Nanobody substitutions against an L7Ae-family protein from a Nanoarchaeota archaeon

The surface this nanobody covers is mostly loop, bordered by short helical stretches and one strand residue. It offers an exposed aromatic ring, a proline, polar asparagines, and separate spots of positive and negative charge. It belongs to a ribosomal L7Ae/L30e/S12e/Gadd45 family protein from a Nanoarchaeota archaeon, possibly one domain of it. Structures and outcomes alike were computed, not measured, so real binding could turn out differently.

Target sequence: MSLTELKKALKEKTITFGTEKTLKMLRDGKAKKVFISSNCPEATKETIEYYVKLNNIDLIKLRIPNDEIGLTCKKQFGISVLCY
Starting nanobody sequence: QVQLVESGGGVVQTGDSLMLSCTVSGHTFSTFDMGWFRQTPRKQREFVAAIGSRGGSAIYGNSVKGRFTVSRDNAKNMVYLRMNSLKPEDTAVYFCAVIADGDSPDDFEEGAAYWGQGTQVTVSS

Computed backbone of the complex, before any changes:
């Protein structure tokens, strides 16, 4: 289950939060798995999809919006994209 | 399609107050954080304020903390910036933005997904 996988990653991995930081991780070949919110902006989603396909990285499309992802990650603000 | 329209700018005197408004259309406003930024001719765009999607969390740039207040009305899809004790240094074009991610002033501009066209605020000495 995709939310369960996010919660497991939060406990076990060092998470990079944010669209631009995740894109940098993807471009640098350092990302292993990427998560996006259900309401991720379309242009952002298309860019993430391009890099994950290019680098053969798993992409998990969560069924919850960015504000709920933020709460799950114990952040004061929303998170649309994150990776490890 | 998301559109943001700022309003309320104008020419005021040092020490005055002004309230900016931003109307957001085209998306579910209530799930996104919102931000205010400003641009002067001399400097890069500066973070002013951000407010969480539920209105409970707000963070301010150091230069405006204690003087500016960000708020939102999710029923009206509006975000506001109340600017008190205005200084000539506050003169700028003020932009509203939808923030998709970010947790600090350094991150909010990078996390902004949609931008308004801006409204001019000029503070005379």
């Amino acid at each position: 289950m995709s939310l369960t996988e996010l919660k497991k990653a939060l406990k076990e991995k060092t998470i990079t939060f944010g669209t631009e930081k995740t894109l940098k991780m993807l471009r640098d070949g350092k990302a292993k798995k990427v998560f996006i919110s259900s309401n991720c902006p379309e242009a952002t989603k298309e860019t993430i999809e391009y890099y994950v396909k290019l680098n053969n990285i798993d992409l998990i499309k969560l069924r919850i919006p960015n504000d709920e992802i933020g709460l799950t990650c114990k952040k004061q603000f929303g998170i649309s994209v994150l990776c490890y | 399609q998301v559109q943001l329209v700022e309003s309320g700018g104008g020419v005021v005197q040092t020490g005055d107050s002004l309230m900016l408004s931003c109307t957001v259309s085209g998306h579910t406003f209530s799930t996104f954080d919102m931000g205010w930024f400003r641009q002067t001719p001399r400097k890069q765009r500066e973070f002013v304020a951000a407010i969480g999607s539920r209105g409970g969390s707000a963070i301010y740039g150091n230069s405006v903390k204690g003087r500016f207040t960000v708020s939102r009305d999710n029923a009206k899809n509006m975000v506001y910036l109340r600017m008190n004790s205005l200084k000539p240094e506050d003169t700028a074009v003020y932009f509203c933005a939808v923030i998709a991610d970010g947790d600090s002033p350094d991150d909010f501009e990078e996390g902004a997904a949609y931008w308004g066209q801006g409204t001019q605020v000029t503070v005379s000495s």

Residues are numbered sequentially along each chain, not by an antibody scheme. On the target, F77 was the busiest contact, touched by the binder's D33, S57, I59 and F108. P41 met A100, A113 and Y114 from CDR3. T31 and F32 in CDR1 faced the target's N39, N66 and D67. The binder's D101 reached the stretches around the target's T19 and S80, and its D107 formed a salt bridge with the target's K21. This starting design was the first baseline; each substitution below was made on the baseline of its moment.

Step 1. F108L shortened a CDR3 side chain and removed its ring. F108 had rested against the target's F77. F108L is likely a wash, and the baseline stayed as it was. L108 kept the contact with F77. The model also gained a salt bridge from D103 to the target's K21 and a backbone hydrogen bond between G102 and G78, but lost S57's contact with F77. Leucine is still greasy enough to sit against an aromatic ring, which may be why little changed.

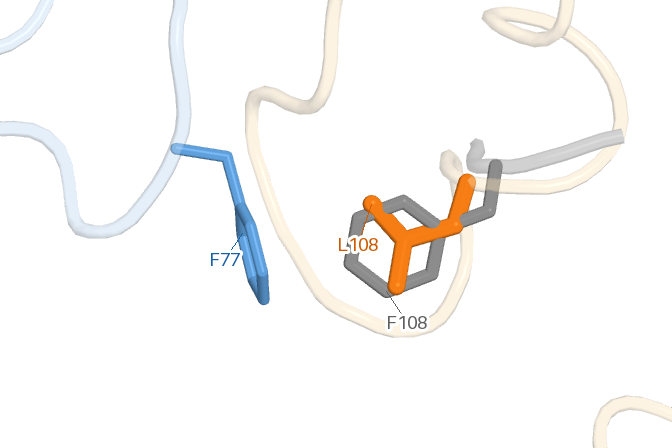
F108L in close-up beside the target's F77, with the old side chain in gray, the new one in orange and the target in blue. Only one of the repeated predictions is pictured each time, with dashes for its possible hydrogen bonds; the description keeps to bonds found in a majority of the models.

Step 2. A100D put a charged side chain in CDR3 where a methyl group had been. A100 lay against the target's P41, while its backbone hydrogen-bonded to N66 and S80. Quick pass on A100D: it seems to hurt binding, by prediction, so the baseline was kept. D100 held all of those contacts and added side-chain hydrogen bonds to N66 and S80, yet CDR1 lost its contacts with N39 and T31 its contact with D67. One plausible reason is that the cost of stripping water from a charged group outweighed the new bonds.

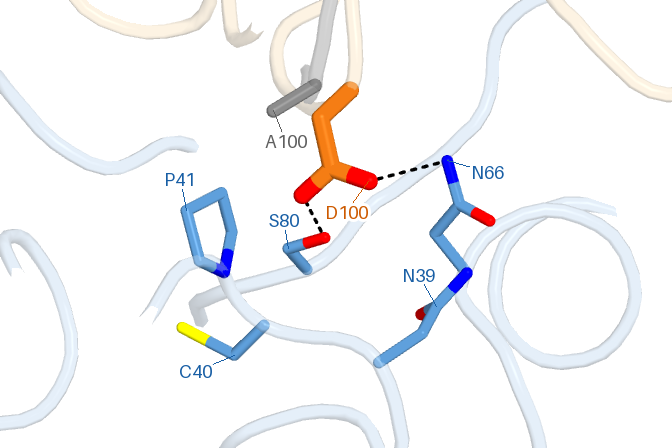
A100D in close-up, with the target's N39, C40, P41, N66 and S80.

Step 3. A50L enlarged a small CDR2 residue. A50 had come only marginally close to the target's F77. A50L, compared with the baseline, is predicted to preserve affinity for the target, and it was not carried forward. L50 now made a proper contact with F77, and D101 gained one with T19. The added greasy surface probably brought too little to matter, since other binder residues already covered that ring.

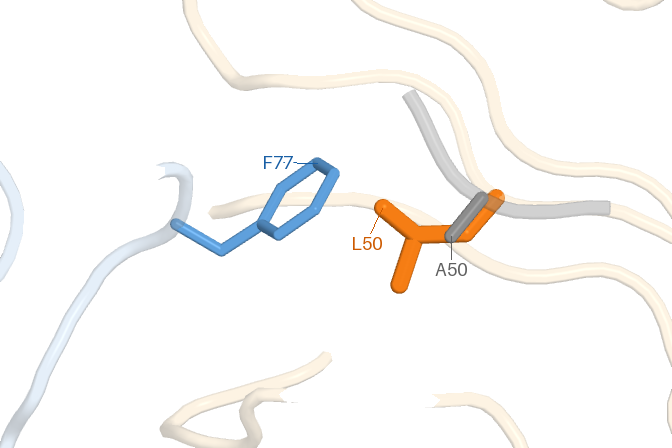
A50L in close-up, with the target's F77.

Step 4. D101F replaced a CDR3 aspartate with a large aromatic residue. D101 was among the best-connected residues in the binder: its side chain hydrogen-bonded to the backbone of the target's T19, S80 and V81 and to T19 itself, and it lay against G18 and I79. Carrying D101F, the binder is probably a far weaker one than the baseline, which stood. The model could not place the variant on the target with any confidence, so there are no new contacts to read. Phenylalanine's side chain cannot form those hydrogen bonds, which likely accounts for much of the loss.

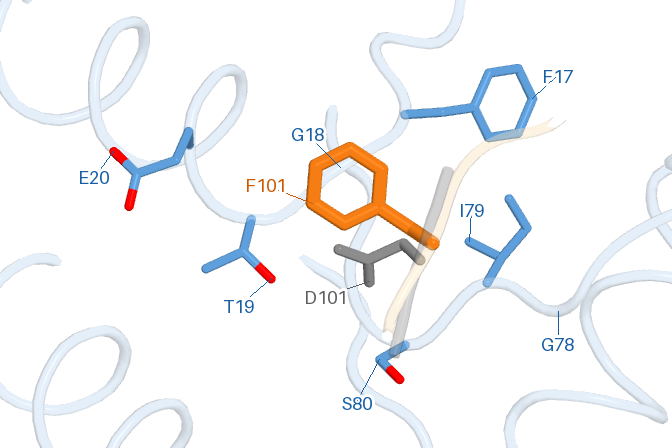
D101F in close-up, with the target's F17, G18, T19, E20, G78, I79 and S80.

Step 5. I99L exchanged one greasy CDR3 side chain for another of the same size but different branching. I99 sat at the fringe of the interface, only just within reach of the target's N66. The I99L variant's binding to the target is predicted to underperform the baseline, which was retained. L99 was no closer to N66, but T31 lost its contacts with N39 and D67, and F32 its contact with N39. The altered shape may have disturbed CDR1 indirectly, though the contacts do not show how.

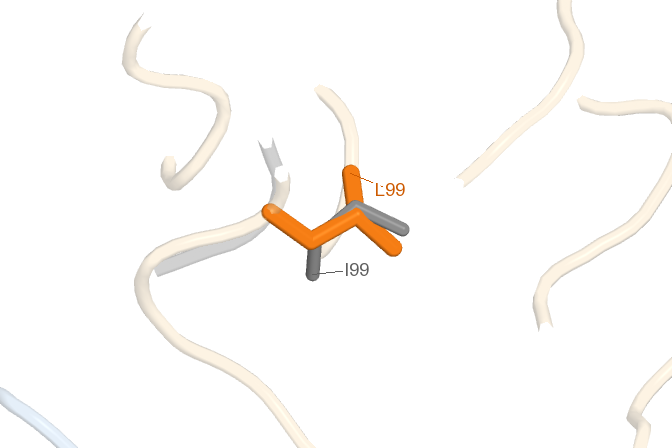
I99L in close-up, where no target residue is close enough to be drawn.

Step 6. F108Y returned to the CDR3 position of step 1, this time keeping the ring and adding a hydroxyl. F108 still rested against the target's F77 in the baseline. Judged against the baseline, the F108Y variant's hold on the target is predicted to be looser, so the substitution was dropped. Y108 stayed against F77, while S57 lost its contact there. That same loss accompanied F108L without apparent harm, so the likelier problem is a polar hydroxyl that found no partner on the target.

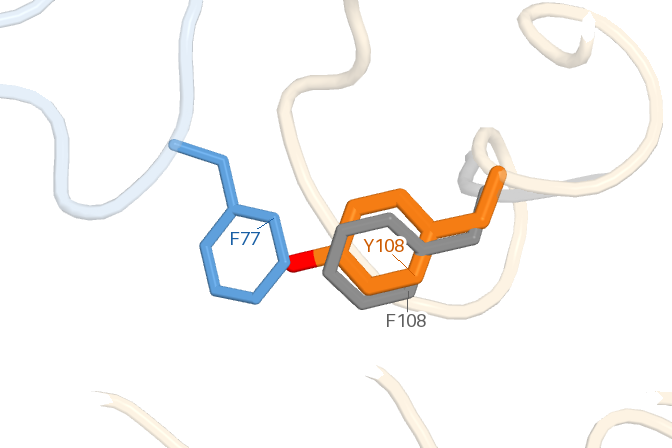
F108Y in close-up, with the target's F77.

Step 7. S57R put a long, positively charged side chain in CDR2. S57 had made a small contact with the target's F77. S57R is likely a wash, and the baseline did not change. R57 kept F77 and added both contact and a hydrogen bond with Q76, while T31 came up against P65. Freezing a long, flexible side chain has a cost, which may have cancelled the gain.

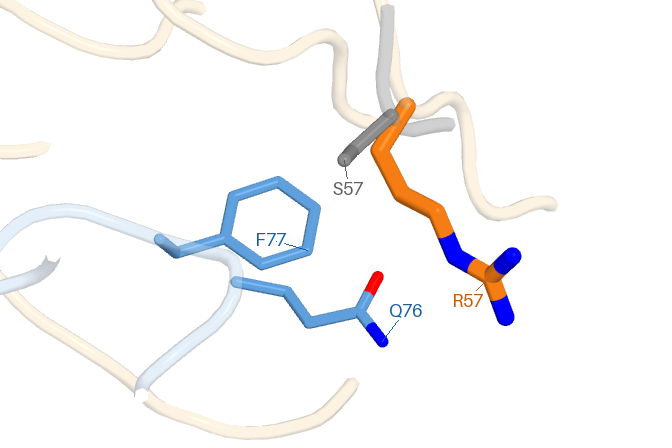
S57R in close-up, with the target's Q76 and F77.

Step 8. S57M tried a long but uncharged side chain at the same CDR2 position, where S57 touched the target's F77. Quick pass on S57M: it seems binding-neutral in the predictions, and the baseline remained. M57 lay against both Q76 and F77. As with arginine, wider contact brought no visible benefit, so this spot probably contributes little either way.

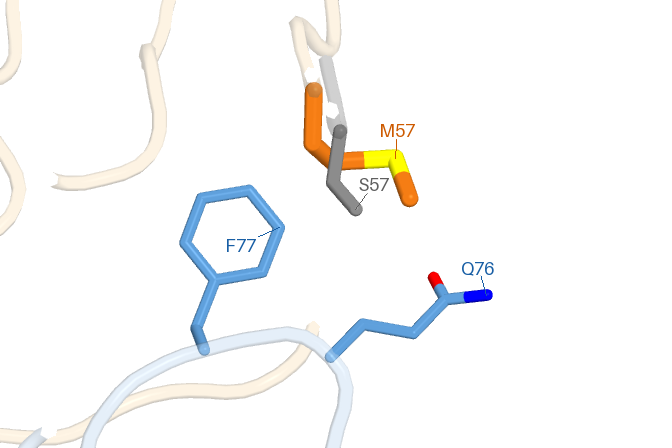
S57M in close-up, with the target's Q76 and F77.

Step 9. G102M gave a side chain to a CDR3 glycine, which had only come near the target's F77 and G78. G102M, compared with the baseline, is predicted to reduce affinity for the target, and it was not kept. M102 did lie against F77 and formed a backbone-to-backbone hydrogen bond with G78, but the neighboring D101 lost its contact with I79. Methionine may simply be too bulky here, crowding a loop that D101 needs in place.

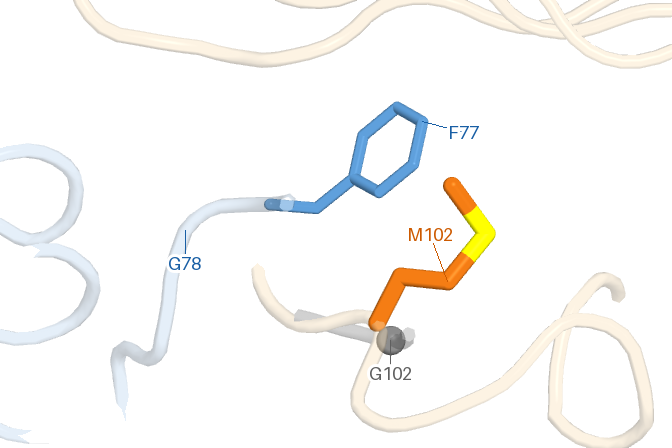
G102M in close-up, with the target's F77 and G78.

Step 10. T31H changed a small polar CDR1 residue to a larger one with a ring. T31 had hydrogen-bonded to the target's N39 and rested against D67. Carrying T31H, the binder is probably a stronger one than the baseline, and T31H was carried forward. H31 gave up the bond to N39 but hydrogen-bonded to D67 and lay against both D67 and P65; the binder's S53 also gained a hydrogen bond to D67. Histidine can carry positive charge, which would suit an acidic partner.

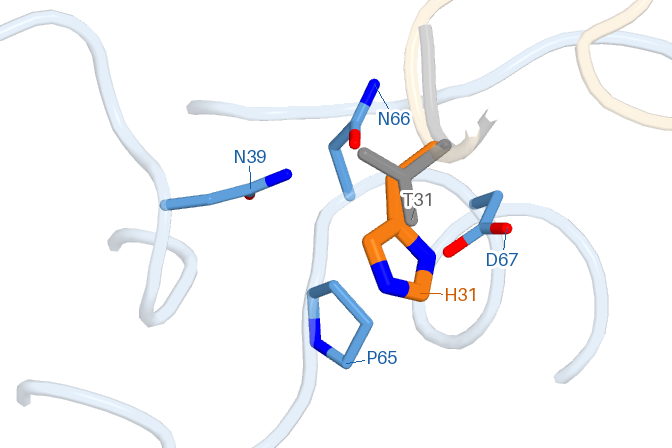
T31H in close-up, with the target's N39, P65, N66 and D67.

Step 11. F32V, made on the baseline now holding H31, cut a CDR1 aromatic down to a small branched side chain. F32 had lain against the target's N39 and N66. The F32V variant's binding to the target is predicted to underperform the baseline, which was kept. V32 came only marginally near those two asparagines. The likely reason is lost size: valine is too short to cover what the ring covered.

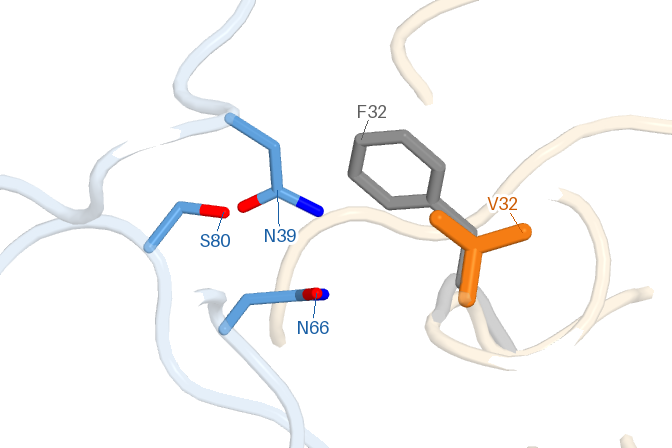
F32V in close-up, with the target's N39, N66 and S80.

Step 12. S57H brought a ring to CDR2 position 57, where serine touched the target's F77. Judged against the baseline, the S57H variant's hold on the target is predicted to be neither firmer nor looser, and serine stayed. H57 hydrogen-bonded to Q76 and lay against Q76 and F77, while S53 lost its hydrogen bond to D67. The gain and the loss may have offset each other.

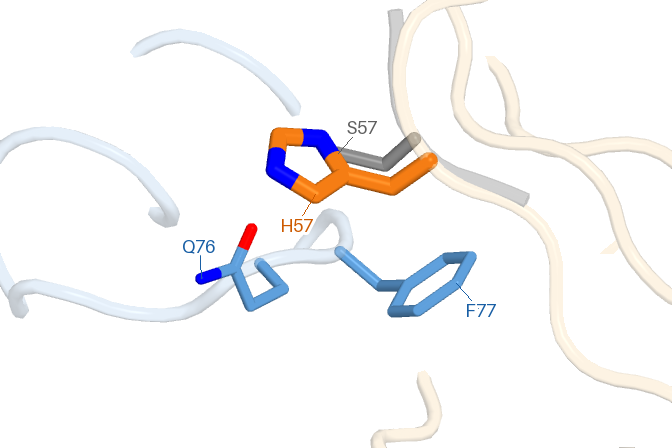
S57H in close-up, with the target's Q76 and F77.

Step 13. I59L moved a branch point within a greasy CDR2 side chain that rested against the target's F77. I59L is likely a wash, so isoleucine remained in the baseline. L59 made the same contact with F77. The two side chains match in size and greasiness, which probably explains the result.

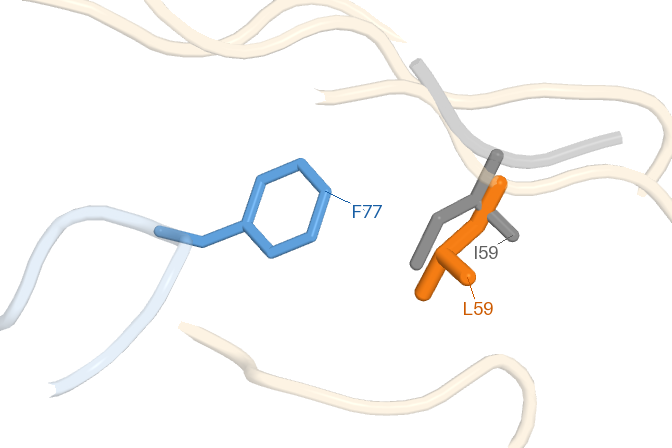
I59L in close-up, with the target's F77.

Step 14. G102A added a single methyl group to the CDR3 glycine, which again had only approached the target's F77 and G78. Quick pass on G102A: it seems to help binding, by prediction, and it joined T31H in the baseline. A102 lay against F77 and formed a backbone-to-backbone hydrogen bond with G78, while D101 gained contact with T19 and D103 with F17. Methionine had made the same two contacts at 102, so the advantage probably lies in alanine's small size.

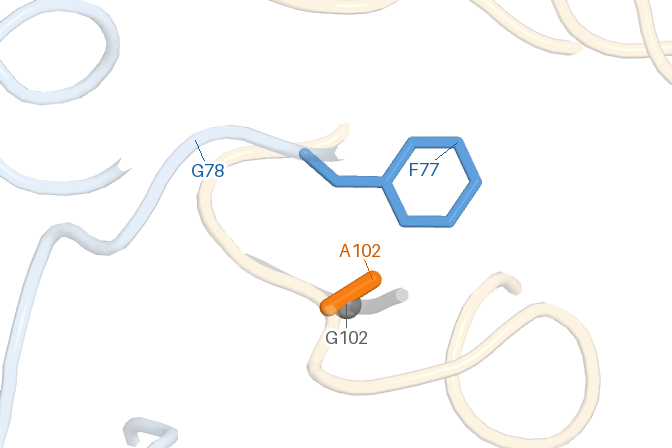
G102A in close-up, with the target's F77 and G78.

Step 15. F32L replaced the CDR1 aromatic with a greasy, ringless side chain. F32 was lying against the target's N39 and N66. F32L, compared with the baseline, is predicted to reduce affinity for the target by a large margin, and phenylalanine was retained. L32 came only marginally near N39, and A102 lost its contact with F77, although D103 gained a salt bridge to K21 and S57 a contact with Q76. Like valine, leucine lacks the flat ring that probably suits this spot.

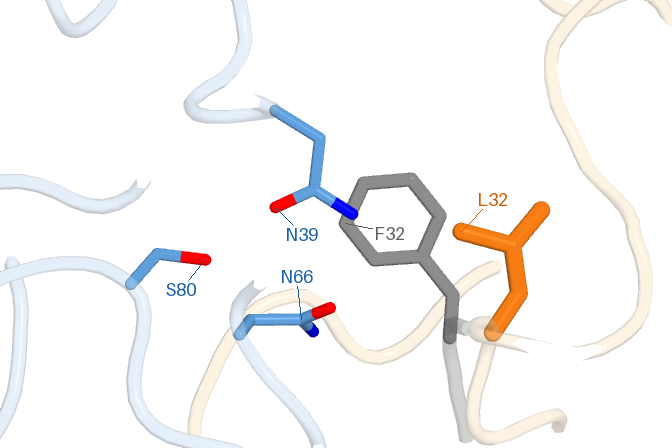
F32L in close-up, with the target's N39, N66 and S80.

Step 16. F108L came up again, now on the baseline carrying T31H+G102A. F108 still rested against the target's F77. Carrying F108L, the binder is probably a stronger one than the baseline, and the substitution was kept. L108 held the contact with F77, and D103 gained a salt bridge to K21. That bridge also appeared in step 1, where the outcome was flat, so it cannot be the whole explanation; the changed surroundings seem to matter, but the contacts do not say how.

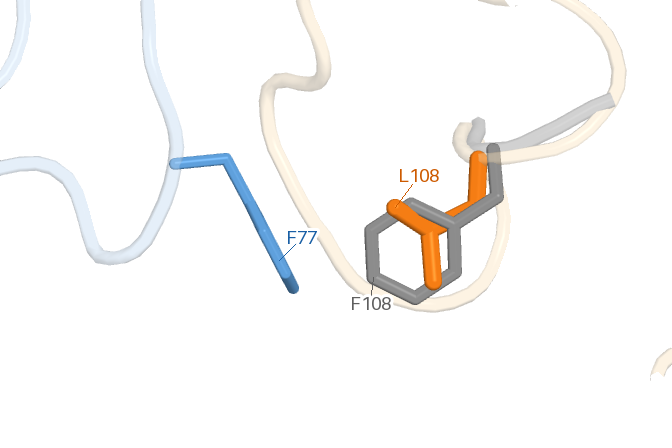
F108L in close-up, with the target's F77.

The overall best design was therefore T31H+G102A+F108L, predicted to bind far better than the starting nanobody.

Final nanobody sequence: QVQLVESGGGVVQTGDSLMLSCTVSGHTFSHFDMGWFRQTPRKQREFVAAIGSRGGSAIYGNSVKGRFTVSRDNAKNMVYLRMNSLKPEDTAVYFCAVIADADSPDDLEEGAAYWGQGTQVTVSS

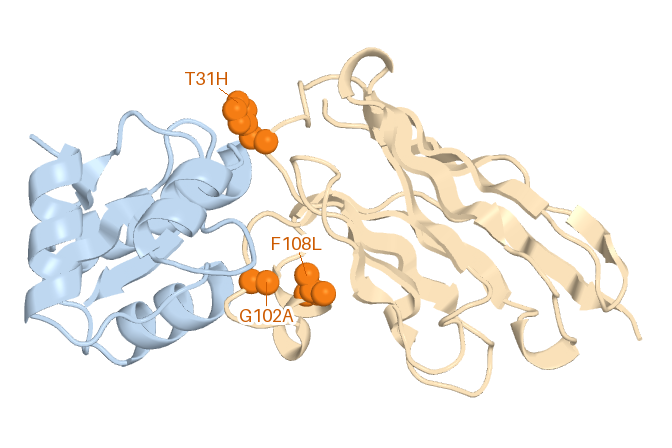
The whole final complex, with the target in pale blue, the binder in pale orange and the side chains that differ from the start as orange spheres.

What this target wants from a binder, as far as the predictions go, is a precise CDR3 and a well-matched CDR1. They favor aspartate at 101, whose side chain hydrogen-bonds to the target around T19, S80 and V81; phenylalanine there was the costly alternative. They favor small residues beside it: alanine rather than aspartate at 100, and alanine rather than glycine or methionine at 102. In CDR1 they favor histidine at 31, facing the target's D67, and phenylalanine at 32 against N39 and N66, where both valine and leucine fell short.

The target's F77 wants greasy neighbors, but not every one counts equally. Isoleucine and leucine looked interchangeable at 59, as did alanine and leucine at 50. At 108, leucine was neutral in the starting design and helpful later, while tyrosine was predicted to hurt. Position 57 tolerated serine, arginine, methionine and histidine alike, so extra contact there is a poor guide to affinity. Isoleucine at 99 is best left alone, even though it hardly meets the target.

The binder's D103 and D107 suit the target's lysines, K21 and K75, and its R54 suits the acidic D67 and E68, but none of these three was varied, so their worth is inferred from charge alone.